Client: How does a minibinder grip a site that mixes exposed strand backbone, greasy side chains and acidic groups? The target is the Sanguibacter antitoxin HicB, possibly just one domain.

Target: MTLYTADAVRDGRWWLLTVDGVGATQSRSLKDAPDAVRGLVSAMQDVDPSTVEVTIHPQIGTDLLEHVEAARESVVRAARLQADAAAQSRAAARELLSIGLTGKDIATILDVSPQRVSQLLAS

Starting binder: MEVDYEEKFEEARENLERLRRHGLEGYPLVVDVEEVDGHEYAYLVKFVRDEDRVYVKVKVKKDGRVVYEAELELR

Structure prediction before any mutation:
């Protein structure tokens, strides 16, 4: 398995796909770009396309790429923060229970519904 | 049964003229890959600059072997 990186540049309604040291090709969409690059590599290097791994690298400008990466990282961080908050809430609910508080009191202290307290204590 | 290579590149003429503008002289381009009757055909193009003119060298590989070569003049 050989990994190839193709740079993709917009050209009208096409993406121009270049693979350094191999050549270039084109596709109508980024979704179709990996298959187009596999055809390029297969044709130029006489290999079975199924052995070719492709990474498409859209050249949409450094600023826009940075914004896209930041957005993706924000989604990951939000998911982690949500999981951490749930774990902390479970631990807090269990500690409050251990000192004798009712689920009703726990819900008031944690500012969540009594149903949510039940979920936290059941996990 | 027989692929008409000249017709294939003629159909691609507009696409070739667009690709020429990217300054890829000397760089190999694959403009299409298709399967016809169980054989794989790859259509290759290279832009060659000769002083004030740009020519297109075209090549067809059938199952990895060159079966057609020609030069086209774009205008």
């Amino acid at each position: 398995m050989t990994l190839y990186t193709a740079d993709a540049v917009r050209d009208g309604r096409w993406w121009l796909l270049t693979v350094d040291g191999v050549g270039a090709t084109q596709s109508r969409s980024l979704k179709d770009a990996p298959d187009a690059v596999r055809g390029l590599v297969s044709a130029m290097q006489d290999v079975d396309p199924s052995t070719v791994e492709v990474t498409i690298h859209p050249q949409i400008g450094t600023d826009l790429l940075e914004h896209v990466e930041a957005a993706r990282e924000s989604v990951v961080r939000a998911a982690r923060l949500q999981a951490d908050a749930a774990a902390q809430s479970r631990a807090a609910a269990r500690e409050l229970l251990s000192i004798g508080l009712t689920g009703k009191d726990i819900a008031t202290i944690l500012d969540v519904s009594p149903q949510r307290v039940s979920q936290l204590l059941a996990s | 049964m027989e692929v008409d290579y000249e017709e294939k590149f003629e159909e691609a003429r507009e696409n070739l003229e667009r690709l020429r503008r990217h300054g890829l002289e000397g760089y190999p381009l694959v403009v299409d890959v298709e399967e016809v009757d169980g054989h794989e055909y790859a259509y290759l193009v290279k832009f060659v600059r000769d002083e004030d003119r740009v020519y297109v060298k075209v090549k067809v590989k059938k199952d990895g072997r060159v079966v057609y070569e020609a030069e086209l003049e774009l205008r």

Consultant: It must satisfy polar groups while covering nonpolar surface. Every structure and binding verdict here is computed, not measured. Each mutant modifies the current lead, initially this starting binder.

Client: Binder L44, on the second strand, touches target M44. Does binding rise with L44H?

Consultant: No, it is predicted to fall. No reliable pose emerges; polar histidine may be a poor neighbor for methionine.

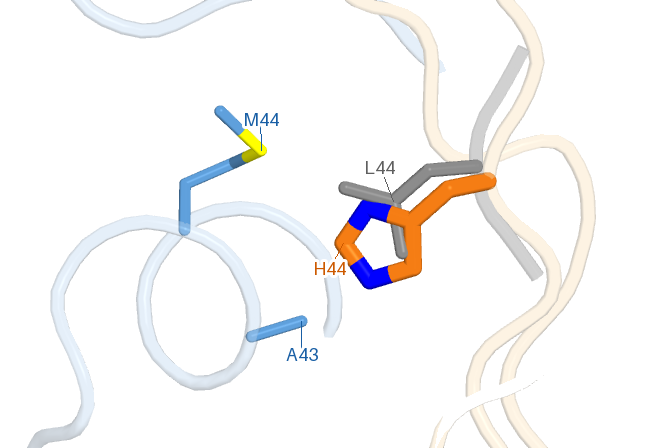
L44H near target A43 and M44, with old side chains gray, new ones orange and target residues blue. Dashes in these pictures mark polar contacts in a single prediction; the description keeps to bonds found in a majority of the models.

Client: How does L24I, V30I, E40R and K62I together compare? Loop residue L24 touches target L16. V30, on the first strand, hydrogen-bonds through its backbone to target A24 and T25 and touches target L40. The others make no lasting contact.

Consultant: It probably underperforms the lead. Its placement is uncertain, and no single replacement can be blamed.

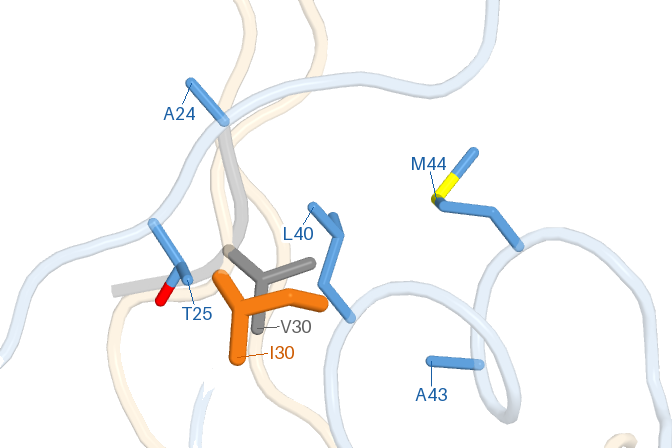
V30I with target A24, T25, L40, A43 and M44.

Client: On the binder's helix, N15 hydrogen-bonds to target Q26, while L19 grazes target L16 and Q26. Is N15I with L19N bad news?

Consultant: Yes, predicted binding suffers, with no dependable pose. Isoleucine cannot make that hydrogen bond and asparagine is less greasy than leucine; either could matter.

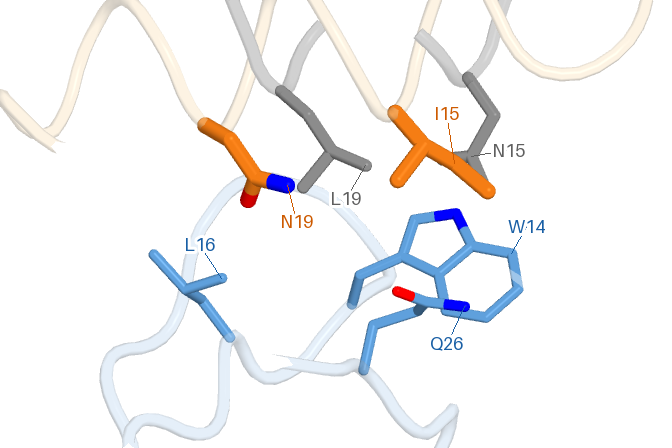
N15I and L19N with target W14, L16 and Q26.

Client: Does binding rise with V30P and K62R, changing the strand-pairing valine and a lysine without steady contacts?

Consultant: No, the prediction drops sharply and the pose is unresolved. Proline lacks a backbone NH and plausibly disrupts strand pairing, though it isn't tested alone.

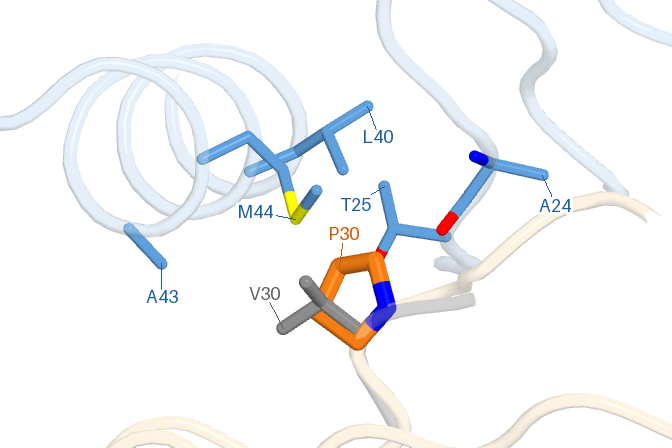
V30P laid onto the earlier pose, with target A24, T25, L40, A43 and M44.

Client: How does L24I alone compare, at the contact with target L16?

Consultant: It probably trails the lead, without a trustworthy pose. Branching near the backbone may suit this loop poorly, which could also explain the earlier mutant containing L24I.

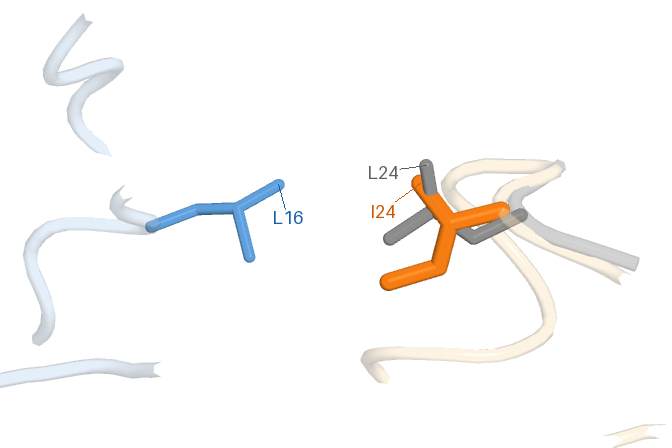
L24I beside target L16.

Client: Helix residue R18 forms a salt bridge with target D11, touches W14 and hydrogen-bonds to Q26. Strand residue L29 touches target A24. Is R18E with L29Y bad news?

Consultant: No, it's predicted to be neutral, so the lead stays. Glutamate puts like charge near target D11, and binder L24 loses target L16. But tyrosine covers target A24, T25 and Q26, and both it and binder V31's backbone hydrogen-bond to Q26. Gains and losses may cancel.

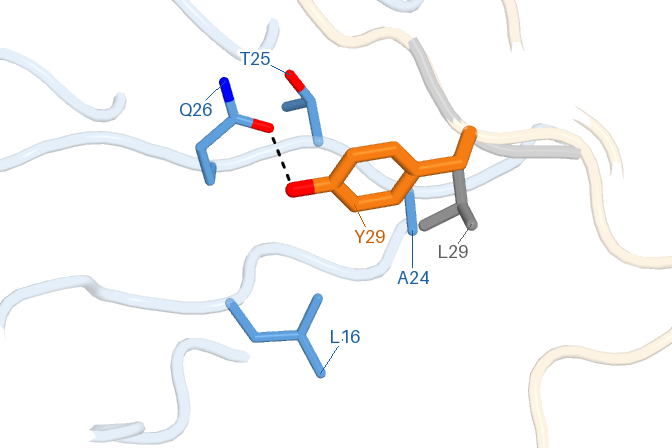
L29Y with target L16, A24, T25 and Q26.

Client: Does L24F raise binding, where leucine meets target L16?

Consultant: No, binding is expected to fall, and no clear pose forms. With isoleucine also losing, leucine's shape seems to matter beyond its greasiness.

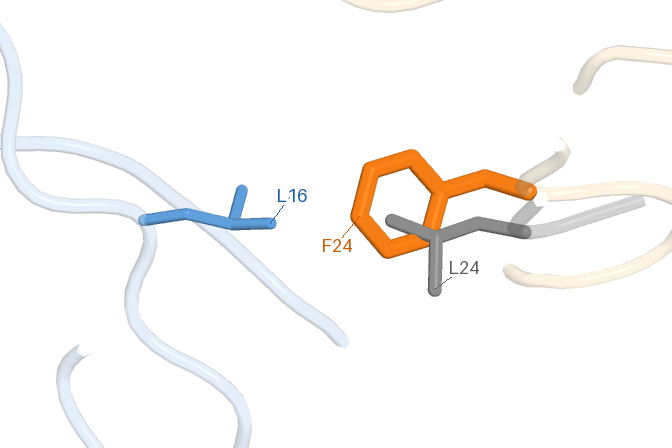
L24F beside target L16.

Client: Loop residue Y27 hydrogen-bonds to target V19's backbone and touches G23 and A24. How does Y27I compare?

Consultant: It probably outperforms the lead, and replaces it. Isoleucine keeps only target G23, while binder N15 now touches and hydrogen-bonds to target W14. Tyrosine's hydrogen bond appears dispensable; perhaps the smaller residue lets the helix settle differently.

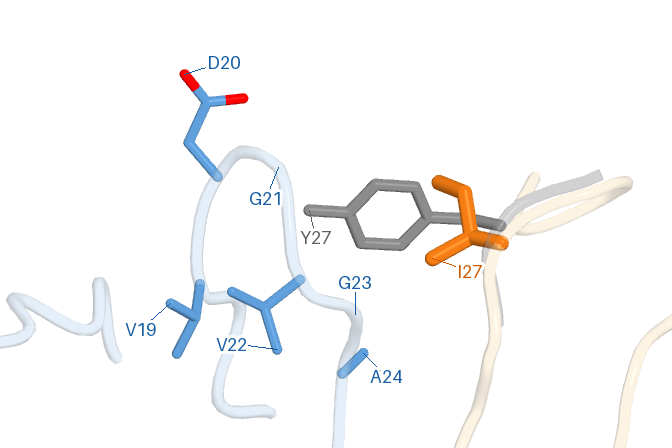
Y27I with target V19 through A24.

Client: Is V30Y bad news, given valine's strand pairing and contact with target L40?

Consultant: Yes, predicted binding suffers badly. No convincing pose remains, probably because the ring is too bulky beside the target's helix.

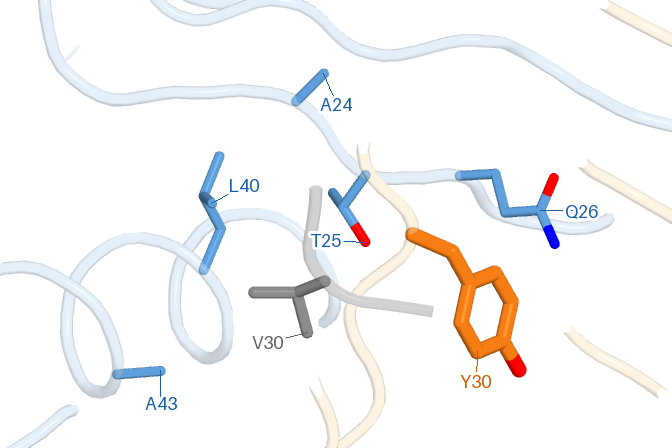
V30Y laid onto the earlier pose, with target A24, T25, Q26, L40 and A43.

Client: Does binding rise with V30L, at that same valine?

Consultant: Yes, it rises in the prediction, making this the current lead. Leucine keeps the backbone bonds and reaches target G39 as well as L40, although binder N15 loses target W14 and binder V33 loses G39. Modest extra length seems to fill space that cannot take a ring.

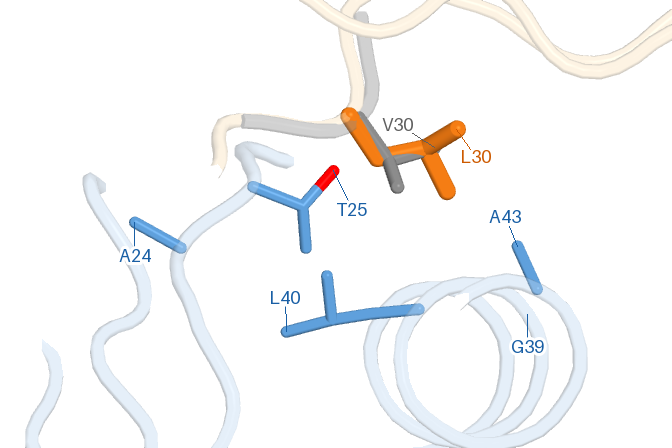
V30L with target A24, T25, G39, L40 and A43.

Client: K61, on the third strand, hydrogen-bonds to target A43's backbone, and loop residue G64 brushes target D46. How does K61A with G64A compare?

Consultant: It probably falls far short of the lead, with no settled pose. Alanine cannot supply lysine's hydrogen bond, and losing glycine may strain the loop; their shares are unknown.

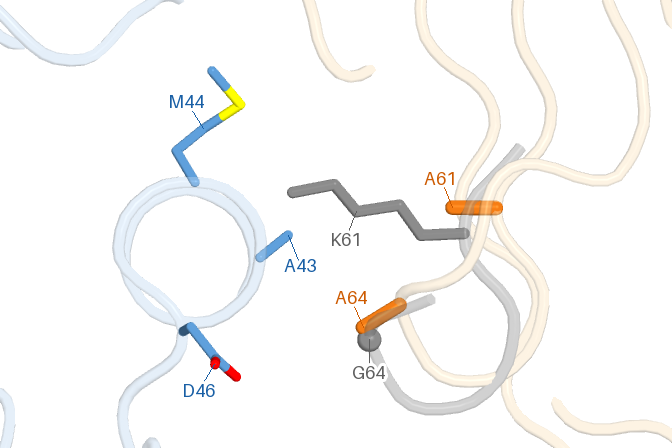
K61A and G64A with target A43, M44 and D46.

Client: Is L19F with D32M bad news? L19 only skims target L16 and Q26, and strand residue D32 has no steady partner.

Consultant: No, good news: modelled binding rises, and both carry forward. Phenylalanine covers target L16, A24, T25 and Q26, while methionine finds no partner. Binder N15 leans on target Q26; binder R18 gains target L16 but loses its salt bridge, and binder L24 loses L16. The ring covering the strand surface is a plausible cause, though not isolated.

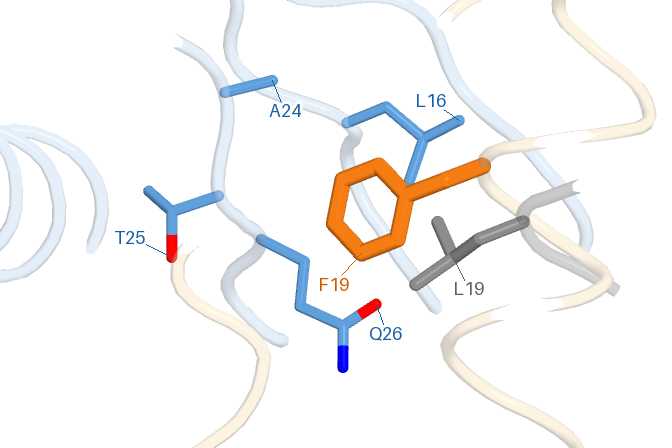
L19F with target L16, A24, T25 and Q26.

Client: Does binding rise with E6P and N15S? On the helix, E6 makes no stable contact, while N15 touches and hydrogen-bonds to target Q26.

Consultant: Yes, it is predicted to rise, and both join the lead. Proline stays clear, serine keeps the hydrogen bond, and binder V31's backbone gains one to target Q26. A smaller polar residue may ease the strands together, but proline could contribute.

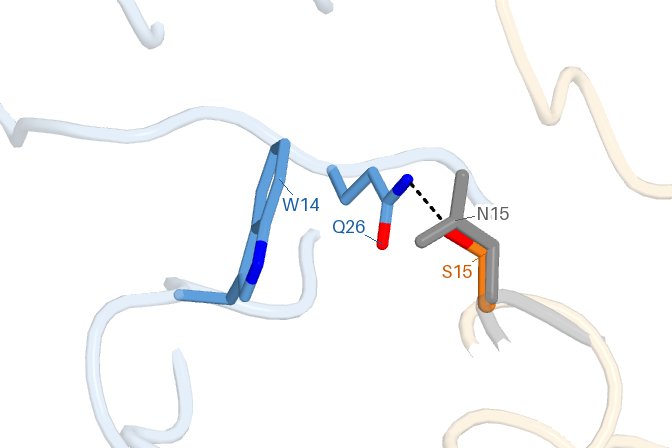
N15S with target W14 and Q26.

Client: How does F47L with L72F compare? Neither strand residue steadily touches the target.

Consultant: It probably matches the lead, and neither is kept. Both remain outside the interface. Binder L44 gains target M44, while binder F19 and L30 lose target A24 and T25 respectively.

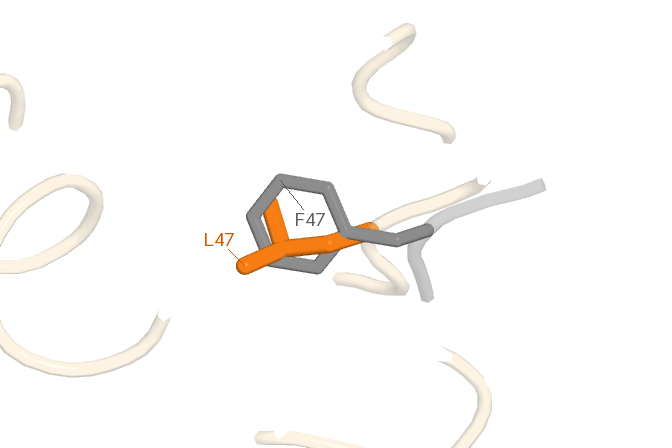
F47L, with no target residue near enough to draw.

Client: R18 touches target D11, W14 and L16 and hydrogen-bonds to Q26. L30 pairs with the target's strand and touches T25, G39 and L40. Is R18F with L30A bad news?

Consultant: Yes, computed binding suffers greatly. Phenylalanine touches those same residues plus target W15, but cannot hydrogen-bond. Alanine keeps the backbone bonds, yet rests against only target L40. Binder L24, P28 and V33 gain contacts, while F19 loses target A24 and V31 its bond to Q26. An underfilled position 30 and lost polar bonds could both contribute.

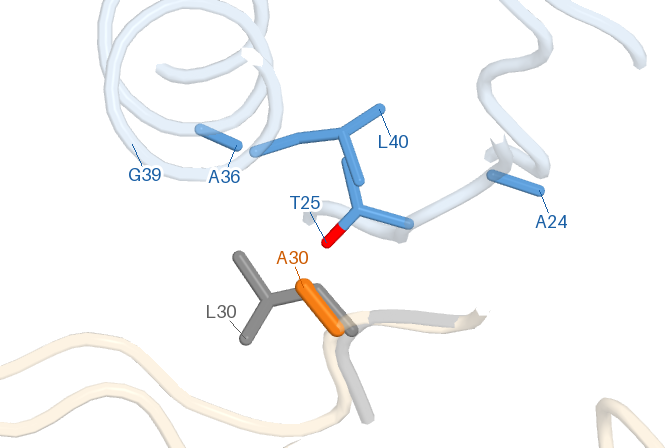
L30A with target A24, T25, A36, G39 and L40.

Client: Does binding rise with E2N, A12L, H22N and V33I? Helix residue H22 hydrogen-bonds to target D11 and touches D11 and L16; the others currently lack steady contacts.

Consultant: Yes, the prediction improves, and all are kept. N22 retains the hydrogen bond and the L16 contact, I33 reaches target G39, and binder L24 regains target L16. N2 and L12 stay clear. Snugger nonpolar contact may help, but credit cannot be divided.

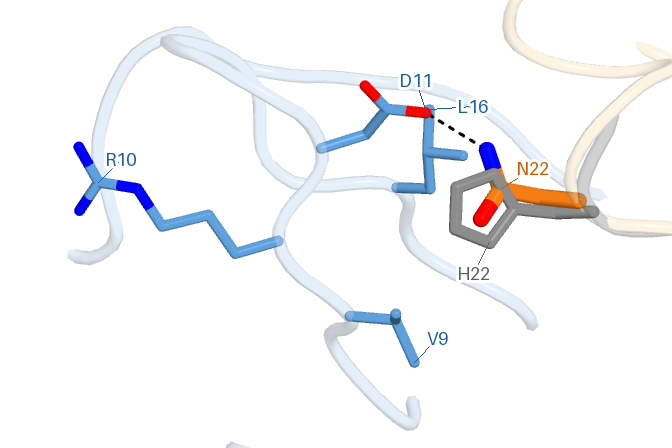
H22N with target V9, R10, D11 and L16.

Client: How does E25V with K62R compare? Neither the loop glutamate nor the lysine holds the target.

Consultant: It probably ties the lead, so neither is adopted. Neither gains a contact, and binder I27 loses target A24. This tolerance of K62R points further toward proline in the earlier V30P mutant.

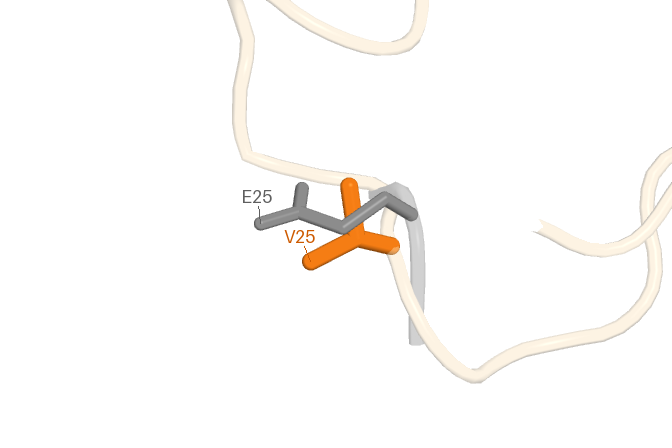
E25V, with no target residue near enough to draw.

Client: Which design comes out best?

Consultant: The one combining E2N, E6P, A12L, N15S, L19F, H22N, Y27I, V30L, D32M and V33I. Its interface is confidently modelled, and it is predicted to bind far better than the start.

Final binder: MNVDYPEKFEELRESLERFRRNGLEGIPLLVMIEEVDGHEYAYLVKFVRDEDRVYVKVKVKKDGRVVYEAELELR

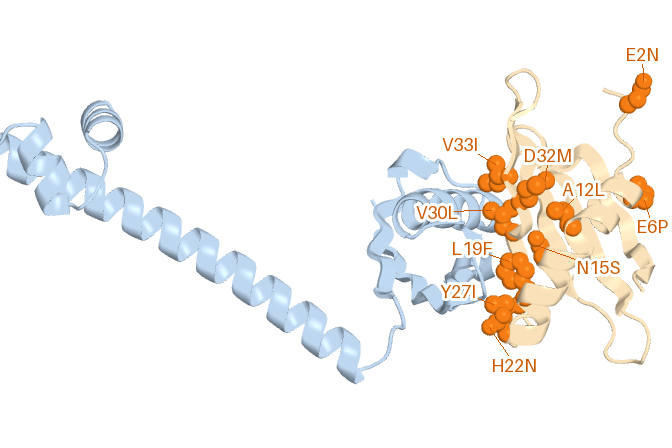
The final complex, target pale blue and binder pale orange, with side chains changed from the start as orange spheres.

Client: So what does this target want?

Consultant: The predictions favor backbone pairing from binder P28, L30 and V31 to target A24 through Q26, flanked by well-fitted nonpolar side chains. That means leucine at binder position 30 against target G39 and L40, leucine at 24 against L16, and isoleucine at 27 over G23 and A24. With less direct evidence, they favor phenylalanine at 19 across the strands and isoleucine at 33 by target G39.

Polar partners complete the modelled interface. Binder S15 and R18 hydrogen-bond to target Q26, while R21 forms a salt bridge and N22 a hydrogen bond with target D11. Binder K61 bonds to target A43's backbone and pairs with D46's charge.

The predictions disfavor tyrosine at binder position 30, isoleucine or phenylalanine at 24, and histidine at 44. Proline or alanine at 30, and stripping the hydrogen-bonding side chains from 15 or 61, also look risky, though those appear only in combined mutants.